Biochemist: The target is a STAS/SEC14 domain-containing protein from Cytophagales, possibly just one domain of it: MTTQKIYESKYQRIFLDQSNAIMHNEWMEDSIQMDEEDFKSELLHLVRCVAENPVERQLIDTLNFRFIVSPQLQAWTDVEVTKKNKMNGVKKVALIMPQEYITQLSVQQALSEKEAKSLDTRFFSDMEEAKGWLLD

The starting design is a 63-residue minibinder: MLNSKKEEKQLEIFVEVIEVALENGSNFSDLLKYAYKDFPDEYAEKVEEYLEELKKKRKKKKN

Where does it sit?

Structural biologist: Its first two helices lie against the target's Ile68, Ser70 and Pro71 and a helical stretch bearing Tyr101, Ile102, Leu105, Ser106 and Gln109. Every structure here, and every gain, loss or lack of change, is computed rather than measured.

Biochemist: The first mutant combines I13A and D38Q. In helix 1, Ile13 touches the target's Ile68 and Ser70; in helix 2, Asp38 touches the target's Tyr101 and hydrogen-bonds to its backbone.

Structural biologist: Predicted affinity rises, making this the incumbent, the design that substitutions are added to and judged against. Ala13 keeps both contacts. Gln38 meets the target's Glu100 and Ile102, hydrogen-bonding to Thr103 and the Ile102 backbone. The binder's Lys6 and Gln10 also gain contacts. Glutamine's longer reach and lack of charge beside Glu100 may help, but neither substitution is tested alone.

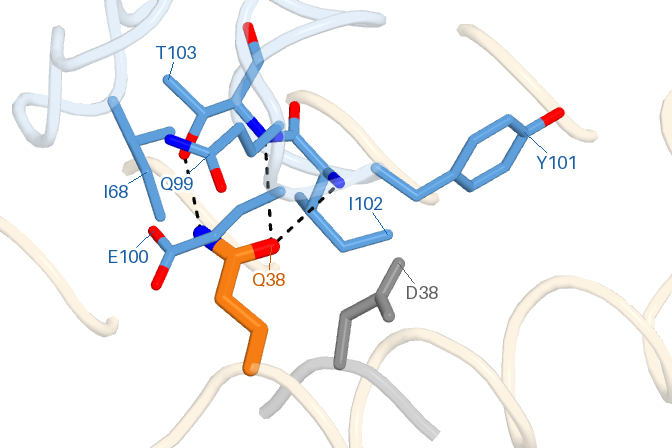
D38Q beside target residues Glu100 to Thr103, with the old side chain gray, the new one orange and the target's residues blue. The close-ups each come from a single predicted structure, whose polar contacts are dashed; only those that persist from model to model count as bonds in the text.

Biochemist: What about L31M? Leu31, in helix 2, only grazes the target's Tyr101 and Leu105.

Structural biologist: Predicted affinity is essentially unchanged, so leucine stays. Methionine rests more fully against both residues, but the cost of ordering a flexible side chain may cancel the benefit.

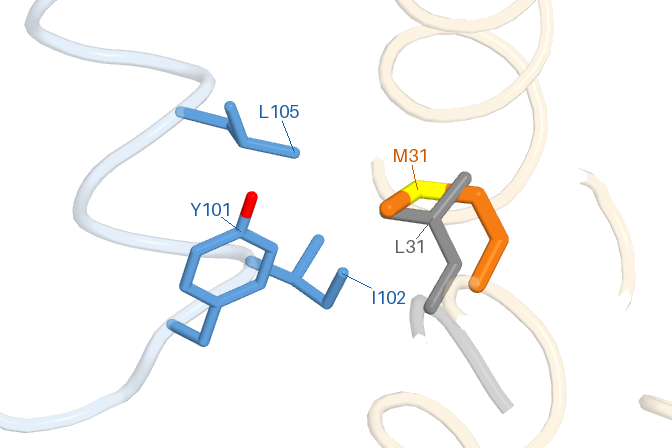
L31M with the target's Tyr101, Ile102 and Leu105.

Biochemist: Take K6R, S26Y and Y50E together. Lys6, in helix 1, touches the target's Asp35 and hydrogen-bonds to its Gln33 backbone. Ser26 in a loop and Tyr50 in helix 3 make no lasting contact.

Structural biologist: This is a better predicted binder, and all three carry forward. Arg6 hydrogen-bonds to the target's Ile32 backbone and lies along Gln33, Met34 and Asp35. Tyr26 reaches the target's Leu105, while Glu50 stays out of the interface. The broader footprint plausibly explains the gain, though the credit cannot be divided.

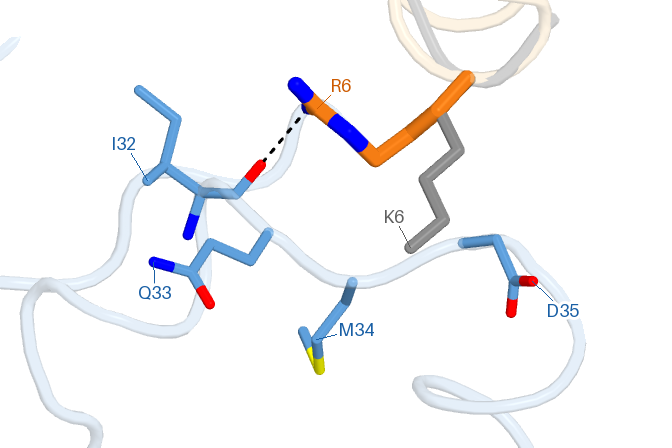
K6R with target residues Ile32 to Asp35.

Biochemist: And Q10W with Q38H? Gln10, in helix 1, lies against the target's Phe67 and Ile68 and bonds to the Ile68 backbone. Gln38 bonds to the target's Ile102 and Thr103.

Structural biologist: Predicted affinity falls sharply, and the mutant cannot be placed reliably on the target. Rings probably cannot reproduce the glutamines' hydrogen bonds, but either substitution could be responsible.

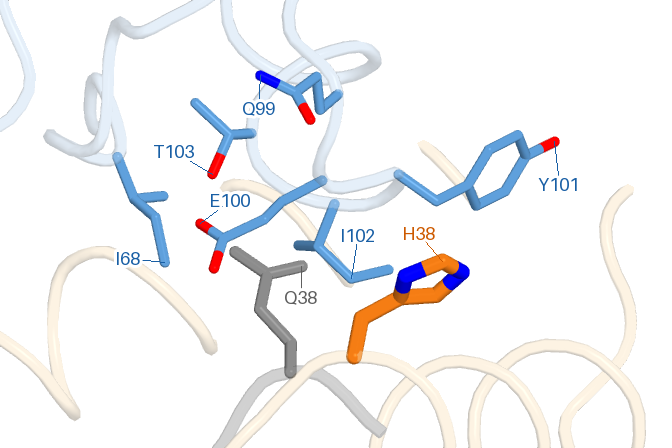
Q38H laid onto the earlier design's pose, near target residues Glu100 to Thr103.

Biochemist: How about R6P, Q10S and A13L? Arg6 holds the target's Ile32 to Asp35 stretch, and Gln10 and Ala13 both touch its Ile68.

Structural biologist: That is expected to be a much weaker binder, with no trustworthy bound arrangement. Proline may disturb the helix, serine may be too short to bond, and leucine may crowd the interface; their effects are inseparable here.

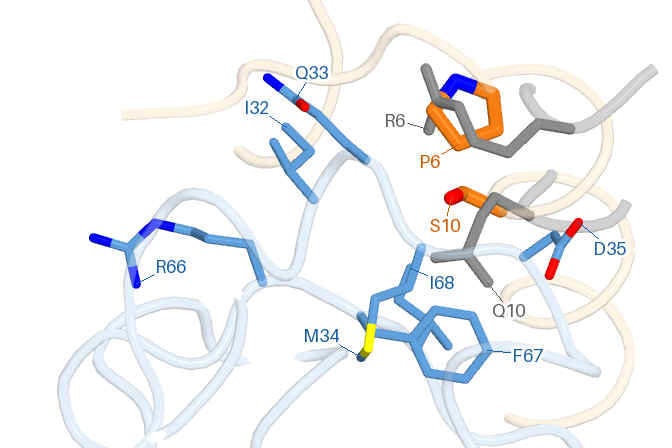
R6P and Q10S laid onto the earlier pose, near the target's Ile32 to Asp35, Phe67 and Ile68.

Biochemist: What does Y26V do alone? The loop's Tyr26 leans on the target's Leu105.

Structural biologist: Predicted affinity falls a long way. Val26 merely brushes the target's Tyr101. The binder's Val17 and Ile18 also lose contact with the target's Ile102, and Gln38 loses its bond to that backbone. Tyrosine's reach seems to steady the neighboring interface.

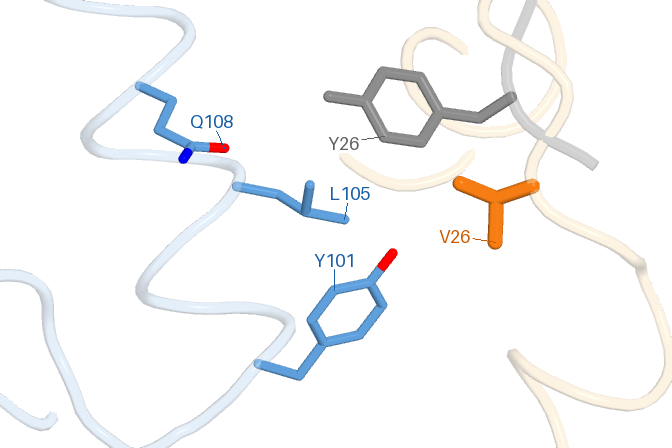
Y26V with the target's Tyr101, Leu105 and Gln108.

Biochemist: Consider R6Q with Y34F. Arg6 bonds to the target's Ile32 and touches the following residues; Tyr34, in helix 2, rests on the target's Tyr101.

Structural biologist: The pair gives a far poorer predicted binder. Gln6 bonds to the target's Gln33 backbone but lacks arginine's other contacts, while Phe34 still meets Tyr101. I suspect the loss of a long, positive side chain beside the target's Asp35, although the missing hydroxyl could matter too.

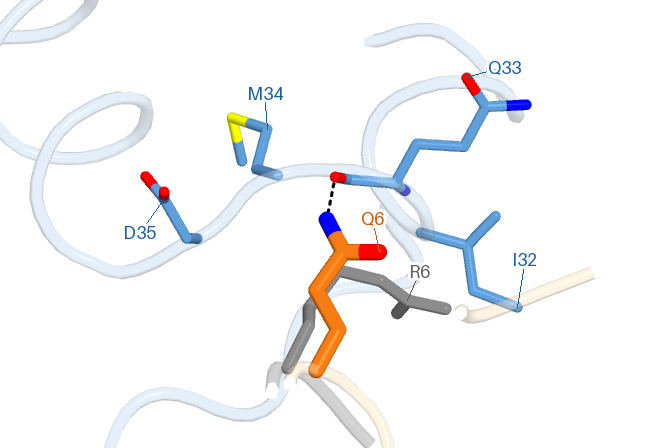
R6Q with target residues Ile32 to Asp35.

Biochemist: What of Q10E with E16R? Gln10 bonds to the target's Ile68 backbone, and Glu16, further along helix 1, touches its Pro71.

Structural biologist: Predicted affinity falls steeply, and no dependable complex emerges. Glutamate has glutamine's shape but cannot donate a hydrogen bond to a backbone carbonyl. That could be the cause, though Arg16 may share the blame.

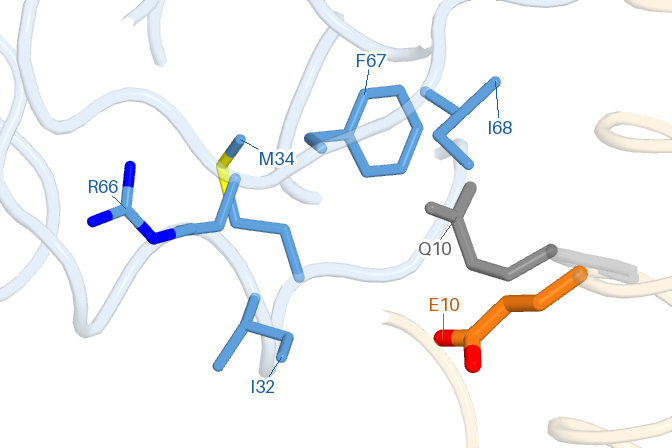
Q10E with the target's Arg66, Phe67 and Ile68.

Biochemist: And V17D? Val17, in helix 1, nestles against the target's Ile102, Leu105 and Ser106, and its backbone bonds to Gln109.

Structural biologist: This mutant is expected to be a far weaker binder, and its placement is uncertain. Burying a charge against a largely nonpolar patch probably costs too much in lost hydration.

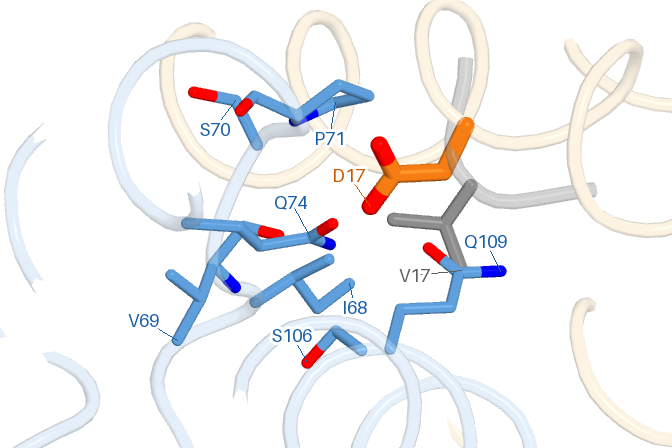
V17D laid onto the earlier pose, near the target's Pro71, Gln74, Ser106 and Gln109.

Biochemist: How does A21V fare? Ala21, also in helix 1, lightly contacts the target's Leu105 and Gln109.

Structural biologist: It is a much poorer predicted binder, with no reliable structure to inspect. Light contact need not mean spare room: branched valine may not fit, and it suits a helix less well than alanine.

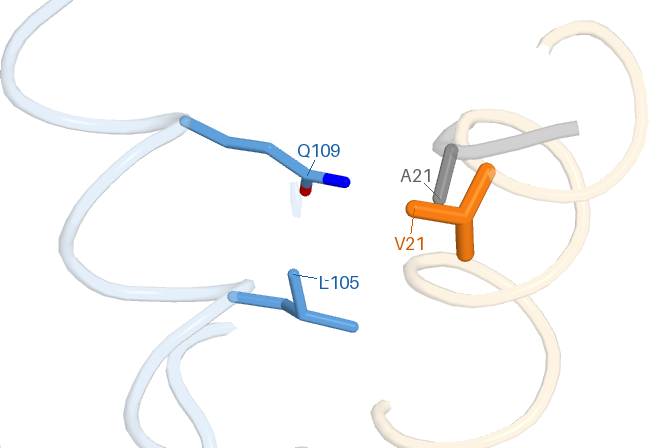
A21V with the target's Leu105 and Gln109.

Biochemist: Now K9H, A13S and F14N, all in helix 1. Lys9 skims the target's Glu36, Ala13 meets its Ile68 and Ser70, and Phe14 spans its Ile68 and Ile102.

Structural biologist: Predicted affinity falls heavily, leaving the binding geometry unresolved. Polar side chains at 13 and 14 would be poor partners for those isoleucines, but no single substitution is isolated.

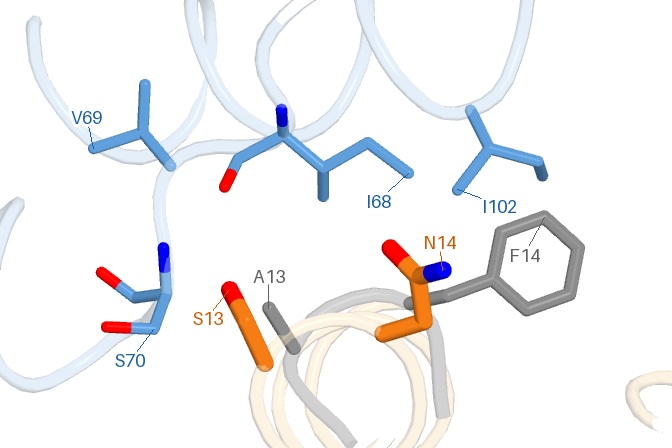
F14N and A13S laid onto the earlier pose, near the target's Ile68, Ser70 and Ile102.

Biochemist: What happens with E16K and A21P? Glu16 touches the target's Pro71, and Ala21 just reaches its Leu105 and Gln109.

Structural biologist: The result is a far poorer predicted binder. Lys16 keeps Pro71 and the binder's Pro21 meets Leu105, but Tyr26 loses Leu105. The binder's Val17 and Val20 also lose contacts, although Tyr34 gains the target's Ile102. Proline may distort helix 1; the charge reversal's share is unknown.

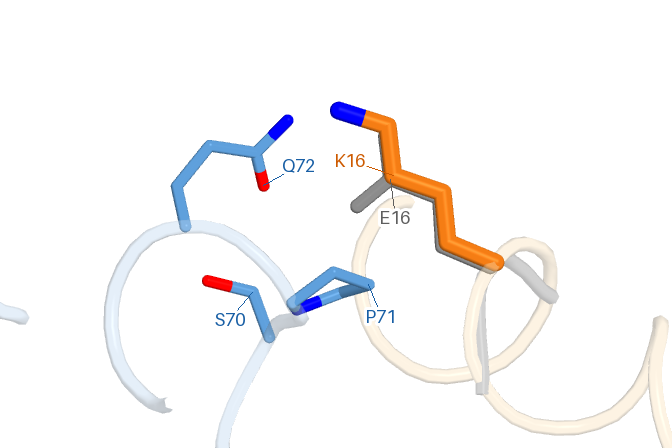
E16K with the target's Ser70, Pro71 and Gln72.

Biochemist: And F14I alone? Phe14 contacts the target's Ile68 and Ile102.

Structural biologist: It is expected to be a stronger binder and becomes the incumbent. Ile14 keeps only Ile68, and Val17 also leaves Ile102. However, the binder's Phe39 now meets Ile102, and Gln38 adds a bond to the target's Tyr101 backbone. A smaller, still hydrophobic residue may let helix 2 and the following loop settle closer.

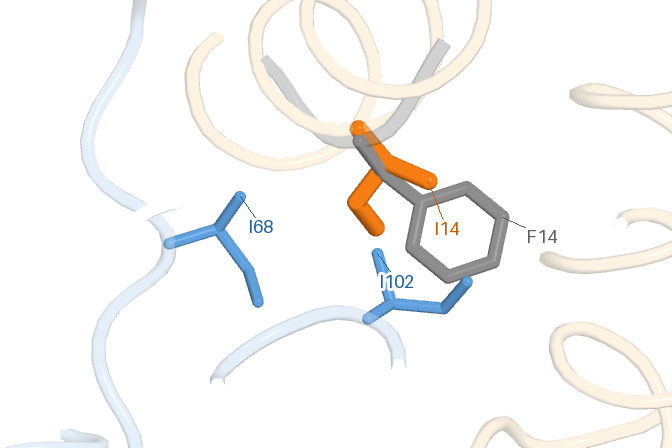
F14I with the target's Ile68 and Ile102.

Biochemist: What about A21T? Ala21 still sits just within reach of the target's Leu105 and Gln109.

Structural biologist: Predicted affinity falls sharply. Thr21 contacts Leu105 and hydrogen-bonds to Gln109, yet the binder's Tyr26 loses Leu105 and Phe39 loses the target's Ile68. Together with valine and proline, this suggests that anything bulkier than alanine disturbs more valuable contacts.

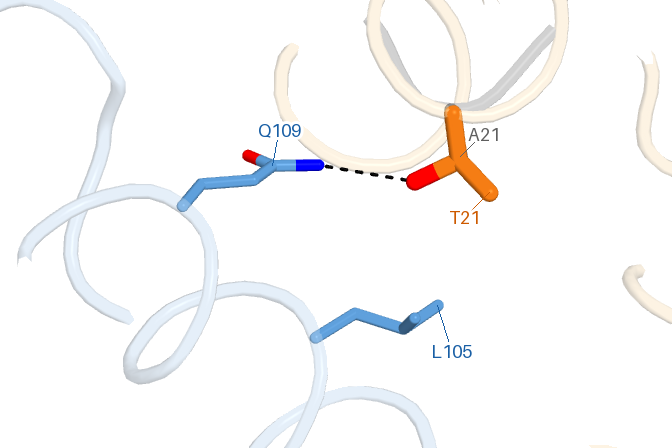
A21T with the target's Leu105 and Gln109.

Biochemist: How about A35G? Ala35, in helix 2, has only a glancing contact with the target's Ile102.

Structural biologist: That makes a much poorer predicted binder. Gly35 grazes the target's Tyr101 and Ile102, and the binder's Ile14 and Leu31 even gain contacts, so the contacts do not explain it. Glycine may destabilize the helix.

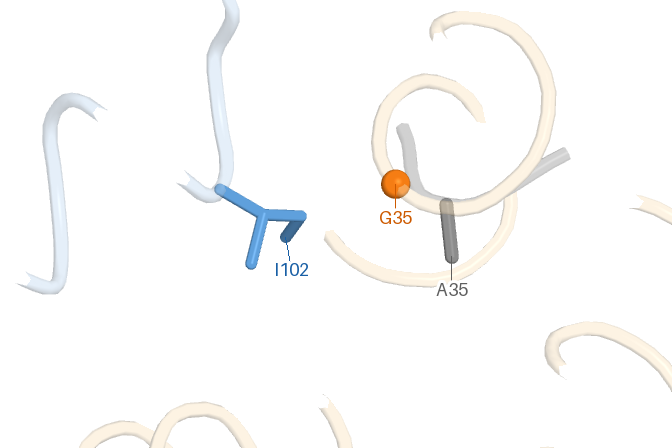
A35G with the target's Ile102.

Biochemist: Suppose A35G comes with Y34K. Ala35 skims the target's Ile102, and Tyr34 lies against its Tyr101.

Structural biologist: Predicted affinity falls relative to the incumbent, though less than with A35G alone. Lys34 retains Tyr101, Gly35 makes faint contacts, and the binder's Phe39 loses the target's Ile68. Lysine's helix preference might partly offset glycine, but the contacts leave the milder loss unexplained.

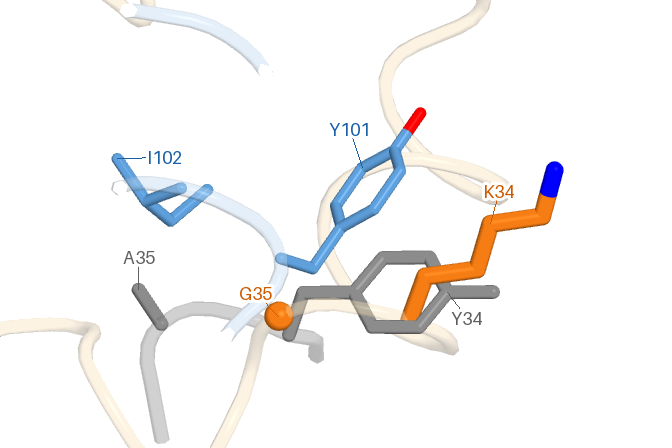
Y34K and A35G with the target's Tyr101 and Ile102.

Biochemist: Take Q10I, Y34K and Q38E. Gln10 bonds to the target's Ile68, Tyr34 touches its Tyr101, and Gln38 bonds along its Glu100 to Thr103 stretch.

Structural biologist: This is expected to be a much weaker binder, without a credible docked structure. Isoleucine's side chain cannot hydrogen-bond, and Glu38 would bring a negative charge beside the target's Glu100. Both are plausible causes, and Lys34 may contribute.

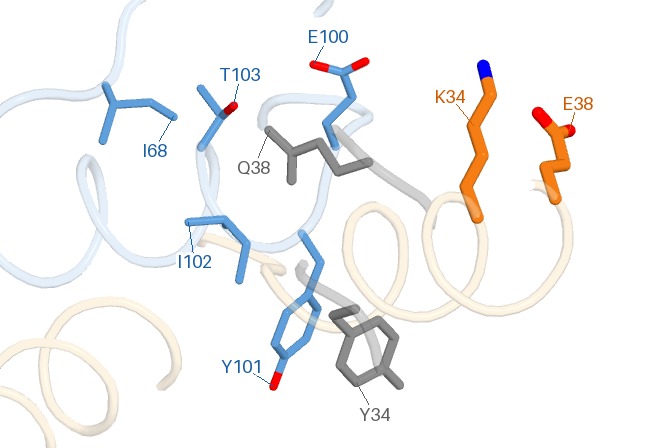
Q38E and Y34K laid onto the earlier pose, near target residues Glu100 to Thr103.

Biochemist: And E16K with V17N? Glu16 touches the target's Pro71, while Val17 contacts its Leu105 and Ser106 and makes a backbone bond to its Gln109.

Structural biologist: It is a poorer predicted binder. Lys16 keeps Pro71. Asn17 retains Ser106 and Gln109 and adds hydrogen bonds to the target's Gln74 and Val69 backbone, but loses Leu105. A neutral amide seems better tolerated than aspartate, yet its bonds may not repay the lost hydrophobic contact. Lys16 could also carry a cost.

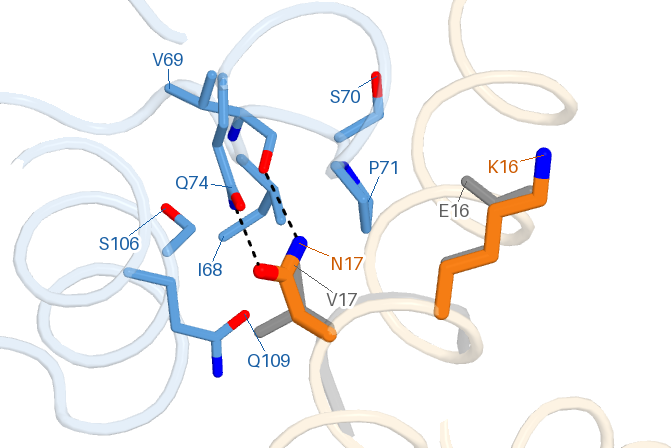
V17N and E16K with the target's Val69, Pro71, Gln74, Ser106 and Gln109.

Biochemist: Which design comes out best overall?

Structural biologist: The one carrying K6R, I13A, F14I, S26Y, D38Q and Y50E. It is expected to be a much stronger binder than the start, and its interface is confidently predicted: MLNSKREEKQLEAIVEVIEVALENGYNFSDLLKYAYKQFPDEYAEKVEEELEELKKKRKKKKN

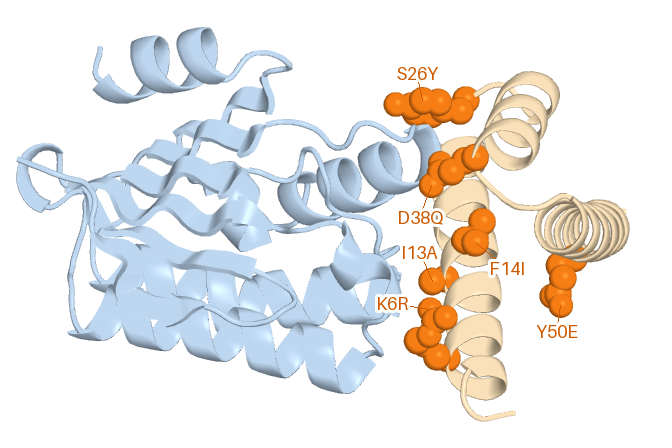
The whole final complex, with the target pale blue, the binder pale orange and the side chains that differ from the start as orange spheres.

Biochemist: So what does this target want from a binder?

Structural biologist: The predictions favor a compact hydrophobic face on helix 1: Ala13 and Ile14 against the target's Ile68, Val17 against its Leu105 and Ser106, and Ile18 against its Ile102. Glu16 and Val20 border this face, at the target's Pro71 and Gln109. Aromatic binder residues extend it, with Tyr26 on Leu105, Tyr34 on Tyr101, and Phe39 on Ile68 and Ile102.

Around that core, they favor long side chains that hydrogen-bond to the target's backbone: the binder's Arg6 at Ile32, Gln10 at Ile68, and Gln38 at Tyr101 and Ile102. The evidence for those three comes from combined substitutions.

They disfavor charged or polar residues in the hydrophobic face, extra bulk at binder position 21, a short side chain at 26 and glycine at 35. Proline in helix 1 and acids at 10 or 38 are probably best avoided too. An added hydrogen bond is not enough to raise predicted affinity here when it comes at the expense of nonpolar contact with the target's Leu105.